# Substitutions in a nanobody against the Obg OCT domain

The starting nanobody sits with all three CDR loops against the OCT domain of the GTPase Obg from Rubrobacter xylanophilus.

Target: VFRPSWRGLRVERENGAYVVSGREVERLALKTDWDNPEGVEHFQRELERRGVMGALRRAGAGEGDEVRIGDVSFEFR

Starting binder: QLQLVESGGGLVQAGGSMRLSCAASRNIIGSYMGWHRQAPGKQRELVAKIFASRTDYADSVKGRFTISRDNTKNTVYLQMNSLKVEDTAVYYCAARLMFSSRDYWGQGTQVTVSS

Co-folded model of the target and the binder:
């Protein structure tokens, strides 16, 4: 099982999407101020810094694959 | 894949108002969204864009058009006031999702402003 810097981070495949779960990543998604450009940019930097994008890549995610974290979704690059 | 569907276009008299909607098939939170338009014989041009609460407008529409978004409905709006004949065009919704290098486009909705 891959374990990046956040404890309990998991990447699972569900119906063609990659679902990222874990206490810290889900809390980040909830606390992010999505109306603030700096909040959105901080969210992106934290996903990179904490190895979430690397975990997705190692799990097989390729460009264009759907990623979900809580109520937020995006495309992997 | 992300699909974008524009609606709300039609015929309106100069000086009138119209609101366009762009419904996204997936969550658009954190995305860059925008409206472009293309008049007959002209190149497509940016009209307005939004990223979180930050908005930018083409000079030709400043003060008359307002872009907004409702992340709970995965929808972006363009409120167009004080419409002019020169605003006549096909209006396209565009999106770039977080982390993506790809832009997505809708099929467009016609706006016709009559004098």
């Amino acid at each position: 099982v891959f374990r990046p810097s956040w404890r309990g981070l998991r990447v699972e495949r569900e119906n063609g999407a990659y679902v990222v779960s874990g206490r810290e990543v889900e809390r980040l998604a909830l606390k992010t101020d999505w109306d603030n450009p700096e909040g959105v940019e901080h969210f992106q930097r934290e996903l990179e810094r904490r190895g979430v994008m690397g975990a997705l890549r190692r799990a097989g995610a390729g460009e264009g694959d759907e990623v979900r974290i809580g109520d937020v979704s995006f495309e992997f690059r | 894949q992300l699909q974008l569907v524009e609606s709300g276009g039609g015929l309106v008299q100069a000086g009138g108002s119209m609101r366009l909607s762009c419904a996204a098939s997936r969550n658009i939170i954190g995305s860059y969204m925008g409206w472009h338009r293309q008049a007959p014989g002209k190149q497509r041009e940016l009209v307005a864009k939004i990223f979180a609460s930050r908005t930018d407008y083409a000079d030709s529409v400043k003060g008359r058009f307002t872009i907004s978004r409702d992340n709970t409905k995965n929808t972006v709006y363009l409120q167009m006031n004080s419409l002019k004949v020169e605003d006549t065009a096909v209006y396209y919704c565009a999106a770039r999702l977080m982390f993506s290098s790809r832009d997505y486009w809708g099929q467009g909705t016609q706006v016709t402003v009559s004098s």

Numbering is sequential along each chain, not an antibody scheme. In CDR1, R26 forms salt bridges with target E66 and E75, while N27 and I29 meet target D71, V72 and W34. CDR2 rests on target D35 to P37 and V40. In CDR3, M98 and F99 lie between a target helix and the strand carrying F74, while S100 and Y104 hydrogen-bond to target E75.

All structures and outcomes here come from computation, not experiment. Each mutant is built on and compared with the reference, the best design so far.

## I29V and F51R

Q: What follows from shortening binder I29 and replacing F51 with arginine?

A: Predicted affinity decreases sharply. In the reference, I29 touches target W34 and V72, and F51 covers target P37 and V40. The mutant cannot be placed reliably, and neither substitution can be blamed alone.

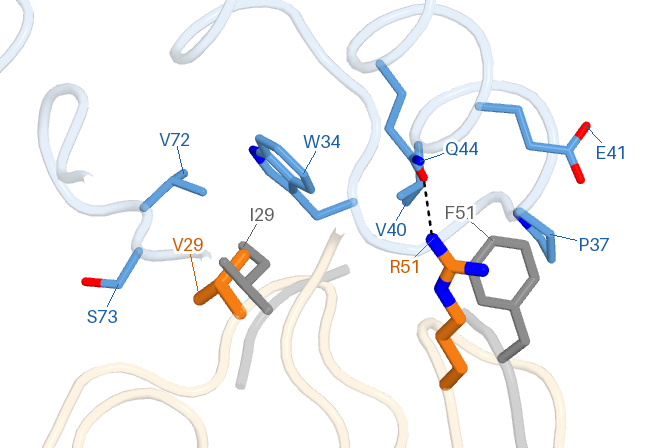
I29V and F51R near target W34, P37, V40 and V72, with old side chains gray, new ones orange and target residues blue. These views use one predicted model apiece and draw its polar contacts as dashes; some don't hold up in repeat predictions, and the text doesn't count them.

## F99Y

Q: How does binder F99 respond to an added hydroxyl?

A: The modelled interface deteriorates. Tyrosine keeps target Q44, M53 and F74 and hydrogen-bonds to the Q44 backbone, but loses L47 and E48. This largely nonpolar site may suit an unadorned ring better.

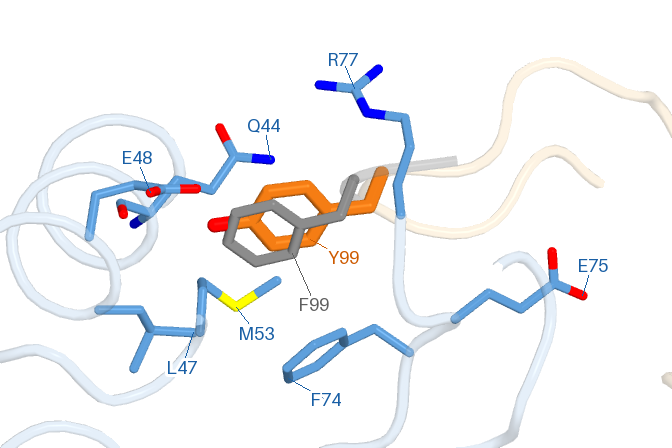
F99Y among target Q44, L47, M53 and F74.

## A52V

Q: What does valine do in place of binder A52?

A: It is predicted to be damaging. Alanine lies against the target loop D35 to P37, where branching may cause crowding, though the mutant's placement is uncertain.

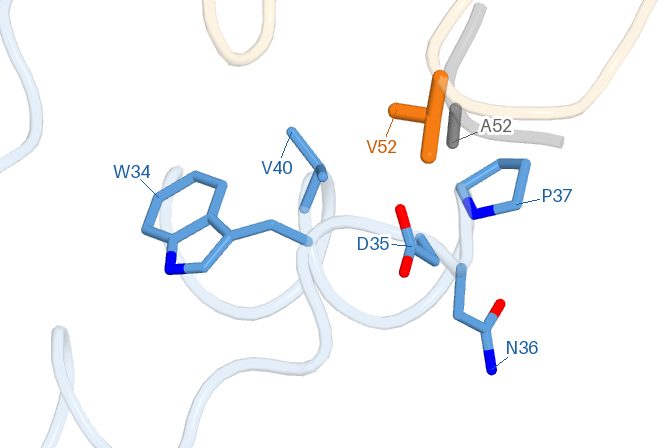
A52V beside target D35, N36 and P37.

## F51G

Q: What if binder F51 loses its side chain?

A: The mutant is far less likely to bind, by the model, and has no dependable pose. Glycine presumably leaves target P37 and V40 uncovered.

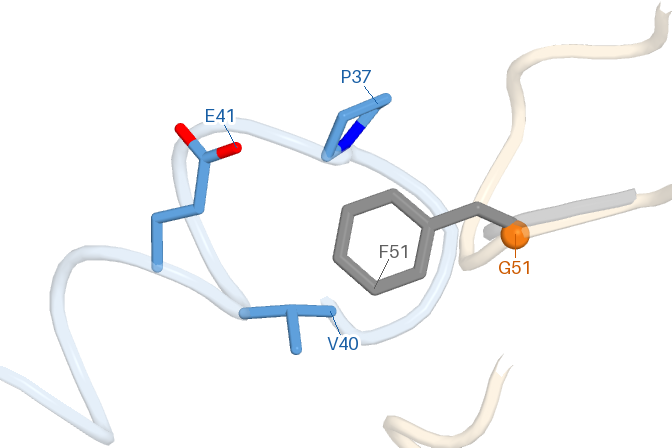
F51G laid onto the earlier design's pose, near target P37, V40 and E41.

## F51W and S53G

Q: How do tryptophan at 51 and glycine at 53 fare together in CDR2?

A: Predicted affinity increases, and both enter the reference. W51 keeps target P37 and V40 and also reaches E41. G53 gives up serine's hydrogen bonds to target D35, while binder R26 loses its bridge to target E75. The broader ring plausibly outweighs these losses, but its effect is not isolated.

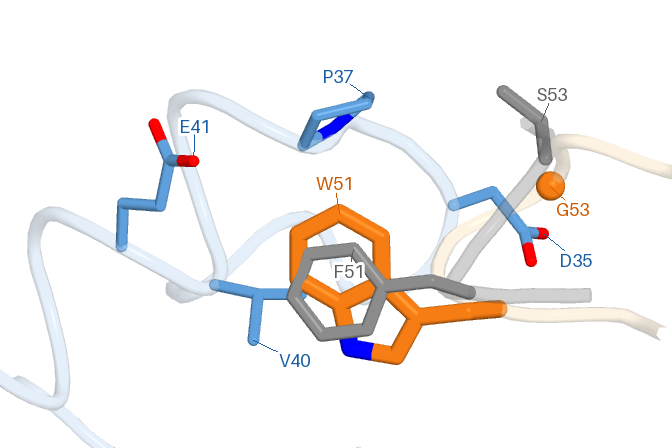
F51W and S53G with target D35, P37, V40 and E41.

## M33V

Q: What happens when M33 in CDR1 becomes valine?

A: The modelled interface improves, and V33 is carried forward. Neither residue makes lasting contact with the target, so the contacts do not explain the gain.

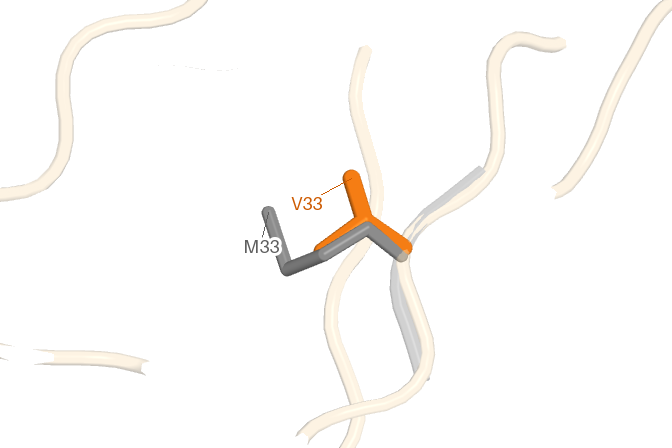
M33V, with no target residue close enough to draw.

## I29E and F99L

Q: What comes of glutamate at binder position 29 with leucine at 99?

A: The pair is predicted to be severely damaging, and no reliable pose emerges. Charge beside target W34 and V72 could be costly, as could losing the ring against target L47, M53 and F74.

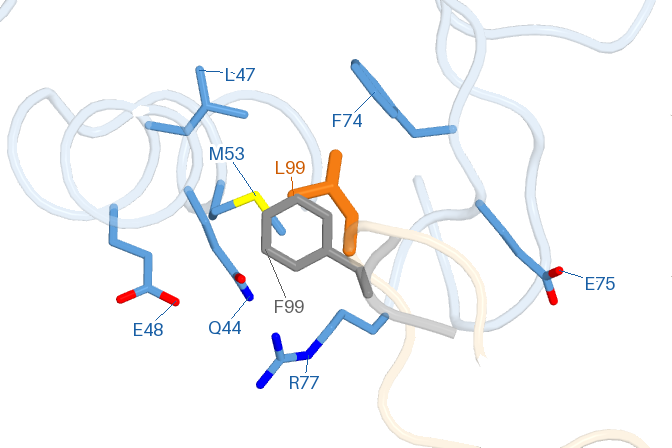
F99L near target Q44, L47, M53 and F74.

## G53H

Q: How does histidine compare with binder G53?

A: Predicted affinity decreases steeply. Glycine only grazes target W34 and D35, whereas histidine lies against D35 and hydrogen-bonds to its backbone. However, binder A52 loses a backbone hydrogen bond with target N36, and binder I29 loses target V72, suggesting that the bulk unsettles the fit.

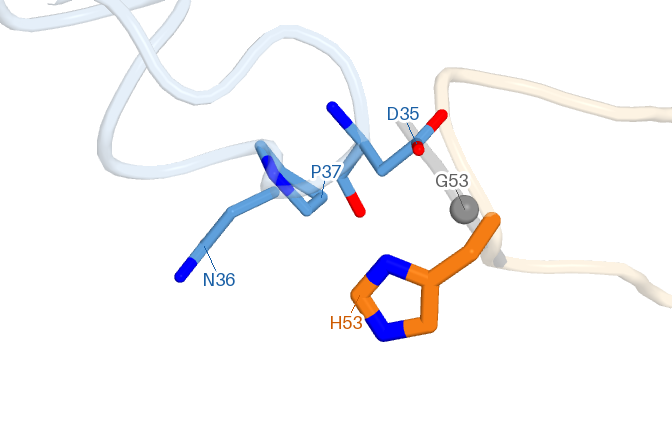
G53H beside target D35, N36 and P37.

## R54L

Q: What if leucine replaces R54 in CDR2?

A: The substitution is predicted to be tolerated, with little change, and the reference keeps arginine. Both side chains touch target P37, so charge seems unimportant here.

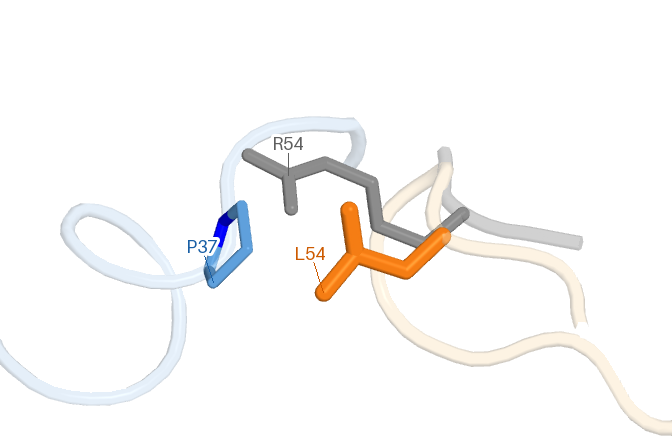
R54L next to target P37.

## W51L and M98L

Q: How do leucines serve at binder positions 51 and 98?

A: By the model, binding becomes much less likely, with no trustworthy placement. In the reference, W51 covers target P37, V40 and E41, and M98 meets target W34, F43, Q44 and F74. Either patch, or both, may suffer.

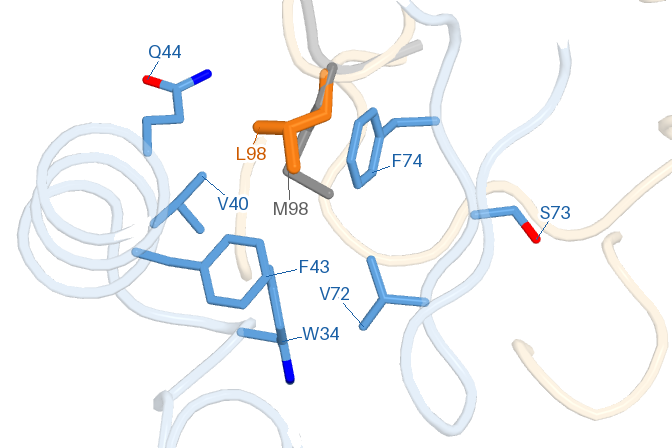
M98L near target W34, F43, Q44 and F74.

## M98W and F99Q

Q: What results from tryptophan at 98 and glutamine at 99 in CDR3?

A: The modelled interface deteriorates badly, leaving the pose uncertain. Tryptophan may overfill methionine's site by target W34 and F43, and polar glutamine may suit target L47 and M53 poorly. Their effects cannot be separated.

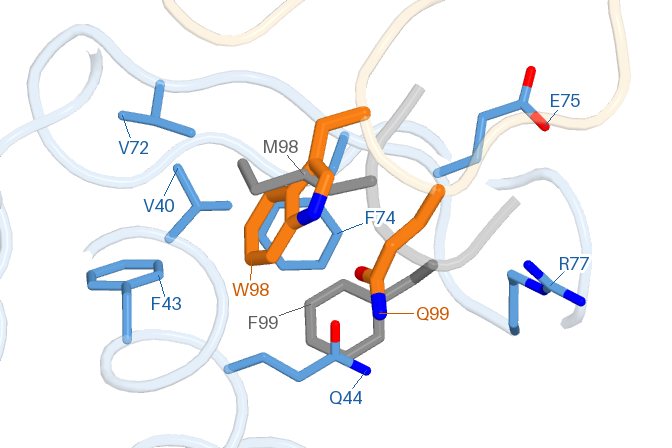
M98W and F99Q with target F43, Q44, F74 and R77.

## M98L

Q: What does leucine at binder position 98 do alone?

A: Predicted affinity decreases greatly. Leucine still touches target W34, F43, Q44 and F74, and adds a backbone hydrogen bond with E75. Yet binder R26, W51 and F99 lose target S73, E41 and E48, respectively. Flexible, unbranched methionine may let the whole nanobody settle better.

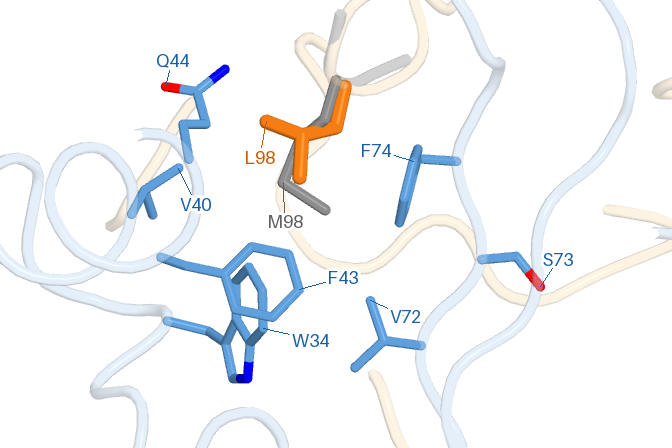
M98L among target W34, F43, Q44 and F74.

## S100T

Q: What does an extra methyl group do to binder S100?

A: This mutant is less likely to bind, by the model. Serine's hydrogen bond and packing with target E75 disappear, and threonine merely brushes target R77. Branching may turn the hydroxyl away from the carboxylate.

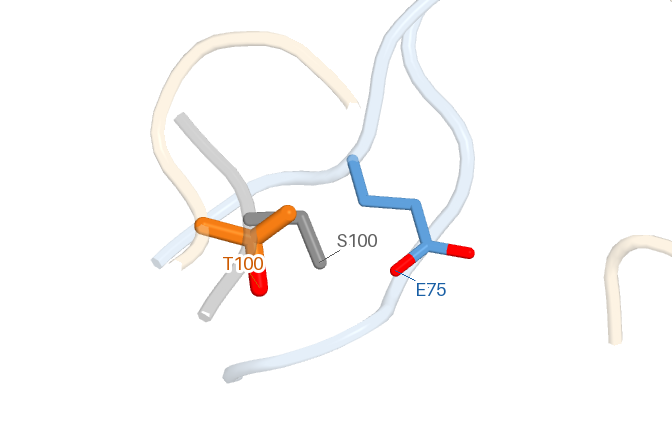
S100T beside target E75.

## A52K

Q: How does lysine fare in place of binder A52?

A: It is predicted to be highly damaging, and yields no convincing pose. Alanine touches target P37 and shares a backbone hydrogen bond with N36. As with valine, lack of room is a likely cause.

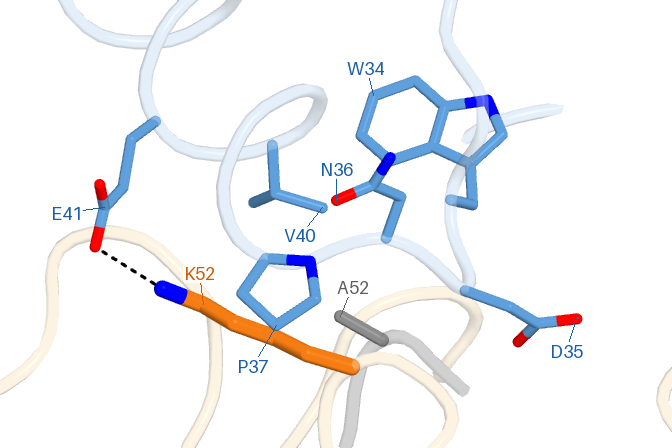
A52K near target D35, N36, P37 and V40.

## F99E

Q: What if binder F99 becomes glutamate?

A: Predicted affinity decreases drastically, and the pose is unresolved. A carboxylate probably cannot replace the ring against target L47, M53 and F74, and target E48 may repel it.

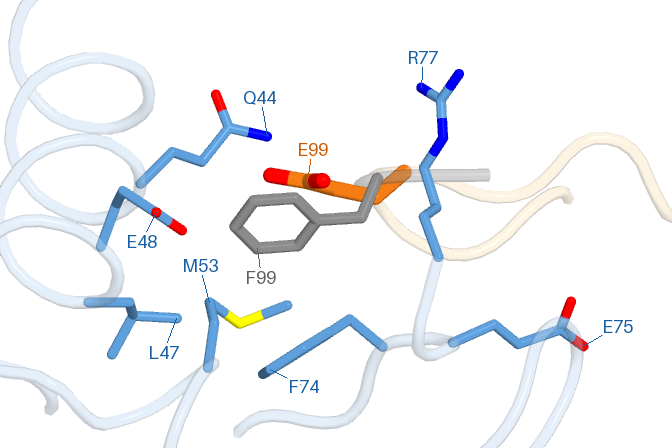
F99E among target L47, E48, M53 and F74.

## N27E

Q: What does glutamate do in place of N27 in CDR1?

A: The modelled interface deteriorates markedly. Asparagine's hydrogen bond to the backbone of target D71 gives way to a contact between like charges, probably repulsive. Binder A52 also loses its bond with target N36, and binder F99 loses target M53.

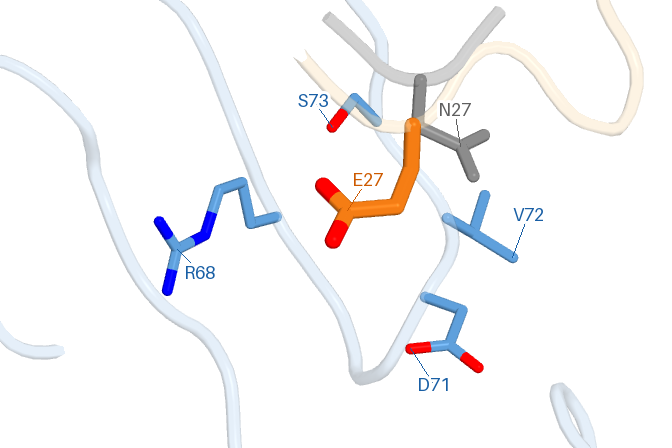
N27E with target R68, D71, V72 and S73.

## I29A

Q: What follows when binder I29 is cut back to alanine?

A: The substitution is predicted to be advantageous and joins the reference. Alanine keeps target W34 but releases V72. Binder N27 now touches target V72 and trades its bond to the D71 backbone for one to the side chain, although binder F99 loses target E48. The smaller residue may let CDR1 settle closer to the strand.

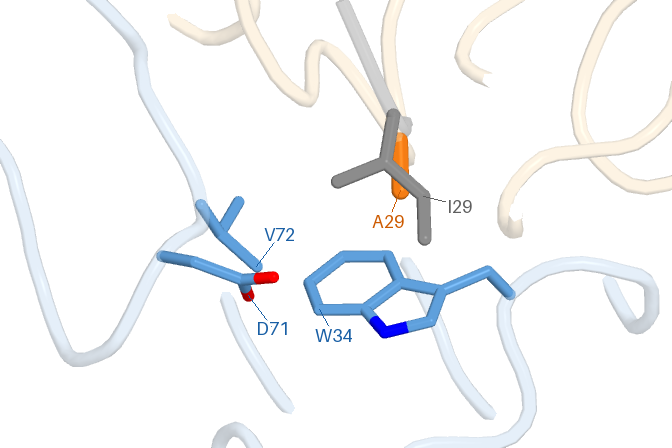
I29A near target W34, D71 and V72.

## N27P and W51Q

Q: How do proline at binder position 27 and glutamine at 51 perform?

A: Predicted affinity decreases heavily. Proline touches target S73 but, lacking an amide hydrogen and a polar side chain, loses asparagine's hydrogen bonds with S73 and D71. Glutamine keeps no stable hold on target P37, V40 or E41. Both losses may contribute.

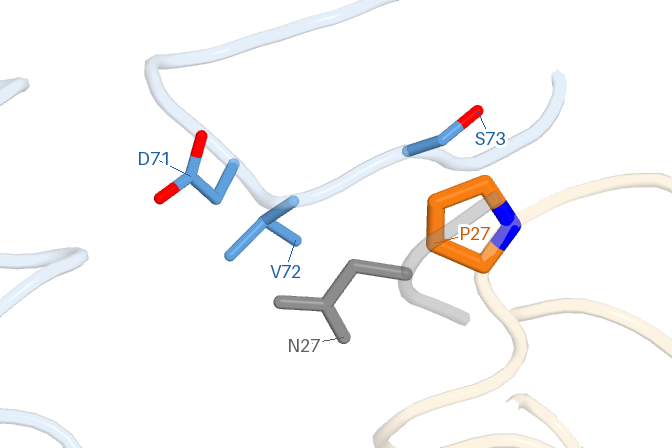
N27P beside target D71, V72 and S73.

## What this target wants

The best design carries I29A, M33V, F51W and S53G. Its predicted affinity is far above the starting design's, and its interface is modelled with confidence.

Final binder: QLQLVESGGGLVQAGGSMRLSCAASRNIAGSYVGWHRQAPGKQRELVAKIWAGRTDYADSVKGRFTISRDNTKNTVYLQMNSLKVEDTAVYYCAARLMFSSRDYWGQGTQVTVSS

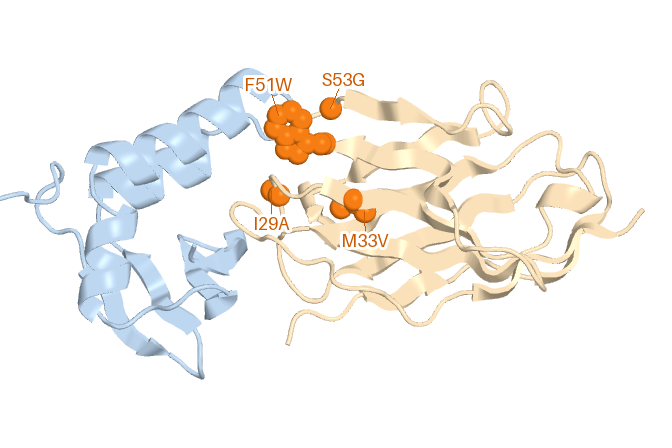
The final complex, with the target pale blue, the binder pale orange and the substituted side chains as orange spheres.

The predictions favor a hydrophobic core in CDR3: flexible M98 against target W34, F43 and F74, and the plain aromatic F99 against target L47, M53 and F74. Beside it, binder S100, R102 and Y104 supply polar partners for target E75.

In CDR2, they favor a large aromatic at 51 over target P37, V40 and E41, with small residues at 52 and 53, while 54 accepts arginine or leucine. In CDR1, they favor alanine at 29 and a neutral hydrogen-bonding residue at 27 beside target D71, with binder R26 paired to target E66. Valine is preferred at binder position 33, despite making no steady contact.

By the model, the things to avoid in the binder are negative charge at 27 or 99, bulk at 52 or 53, branched replacements at 98 or 100, and loss of the ring at 51.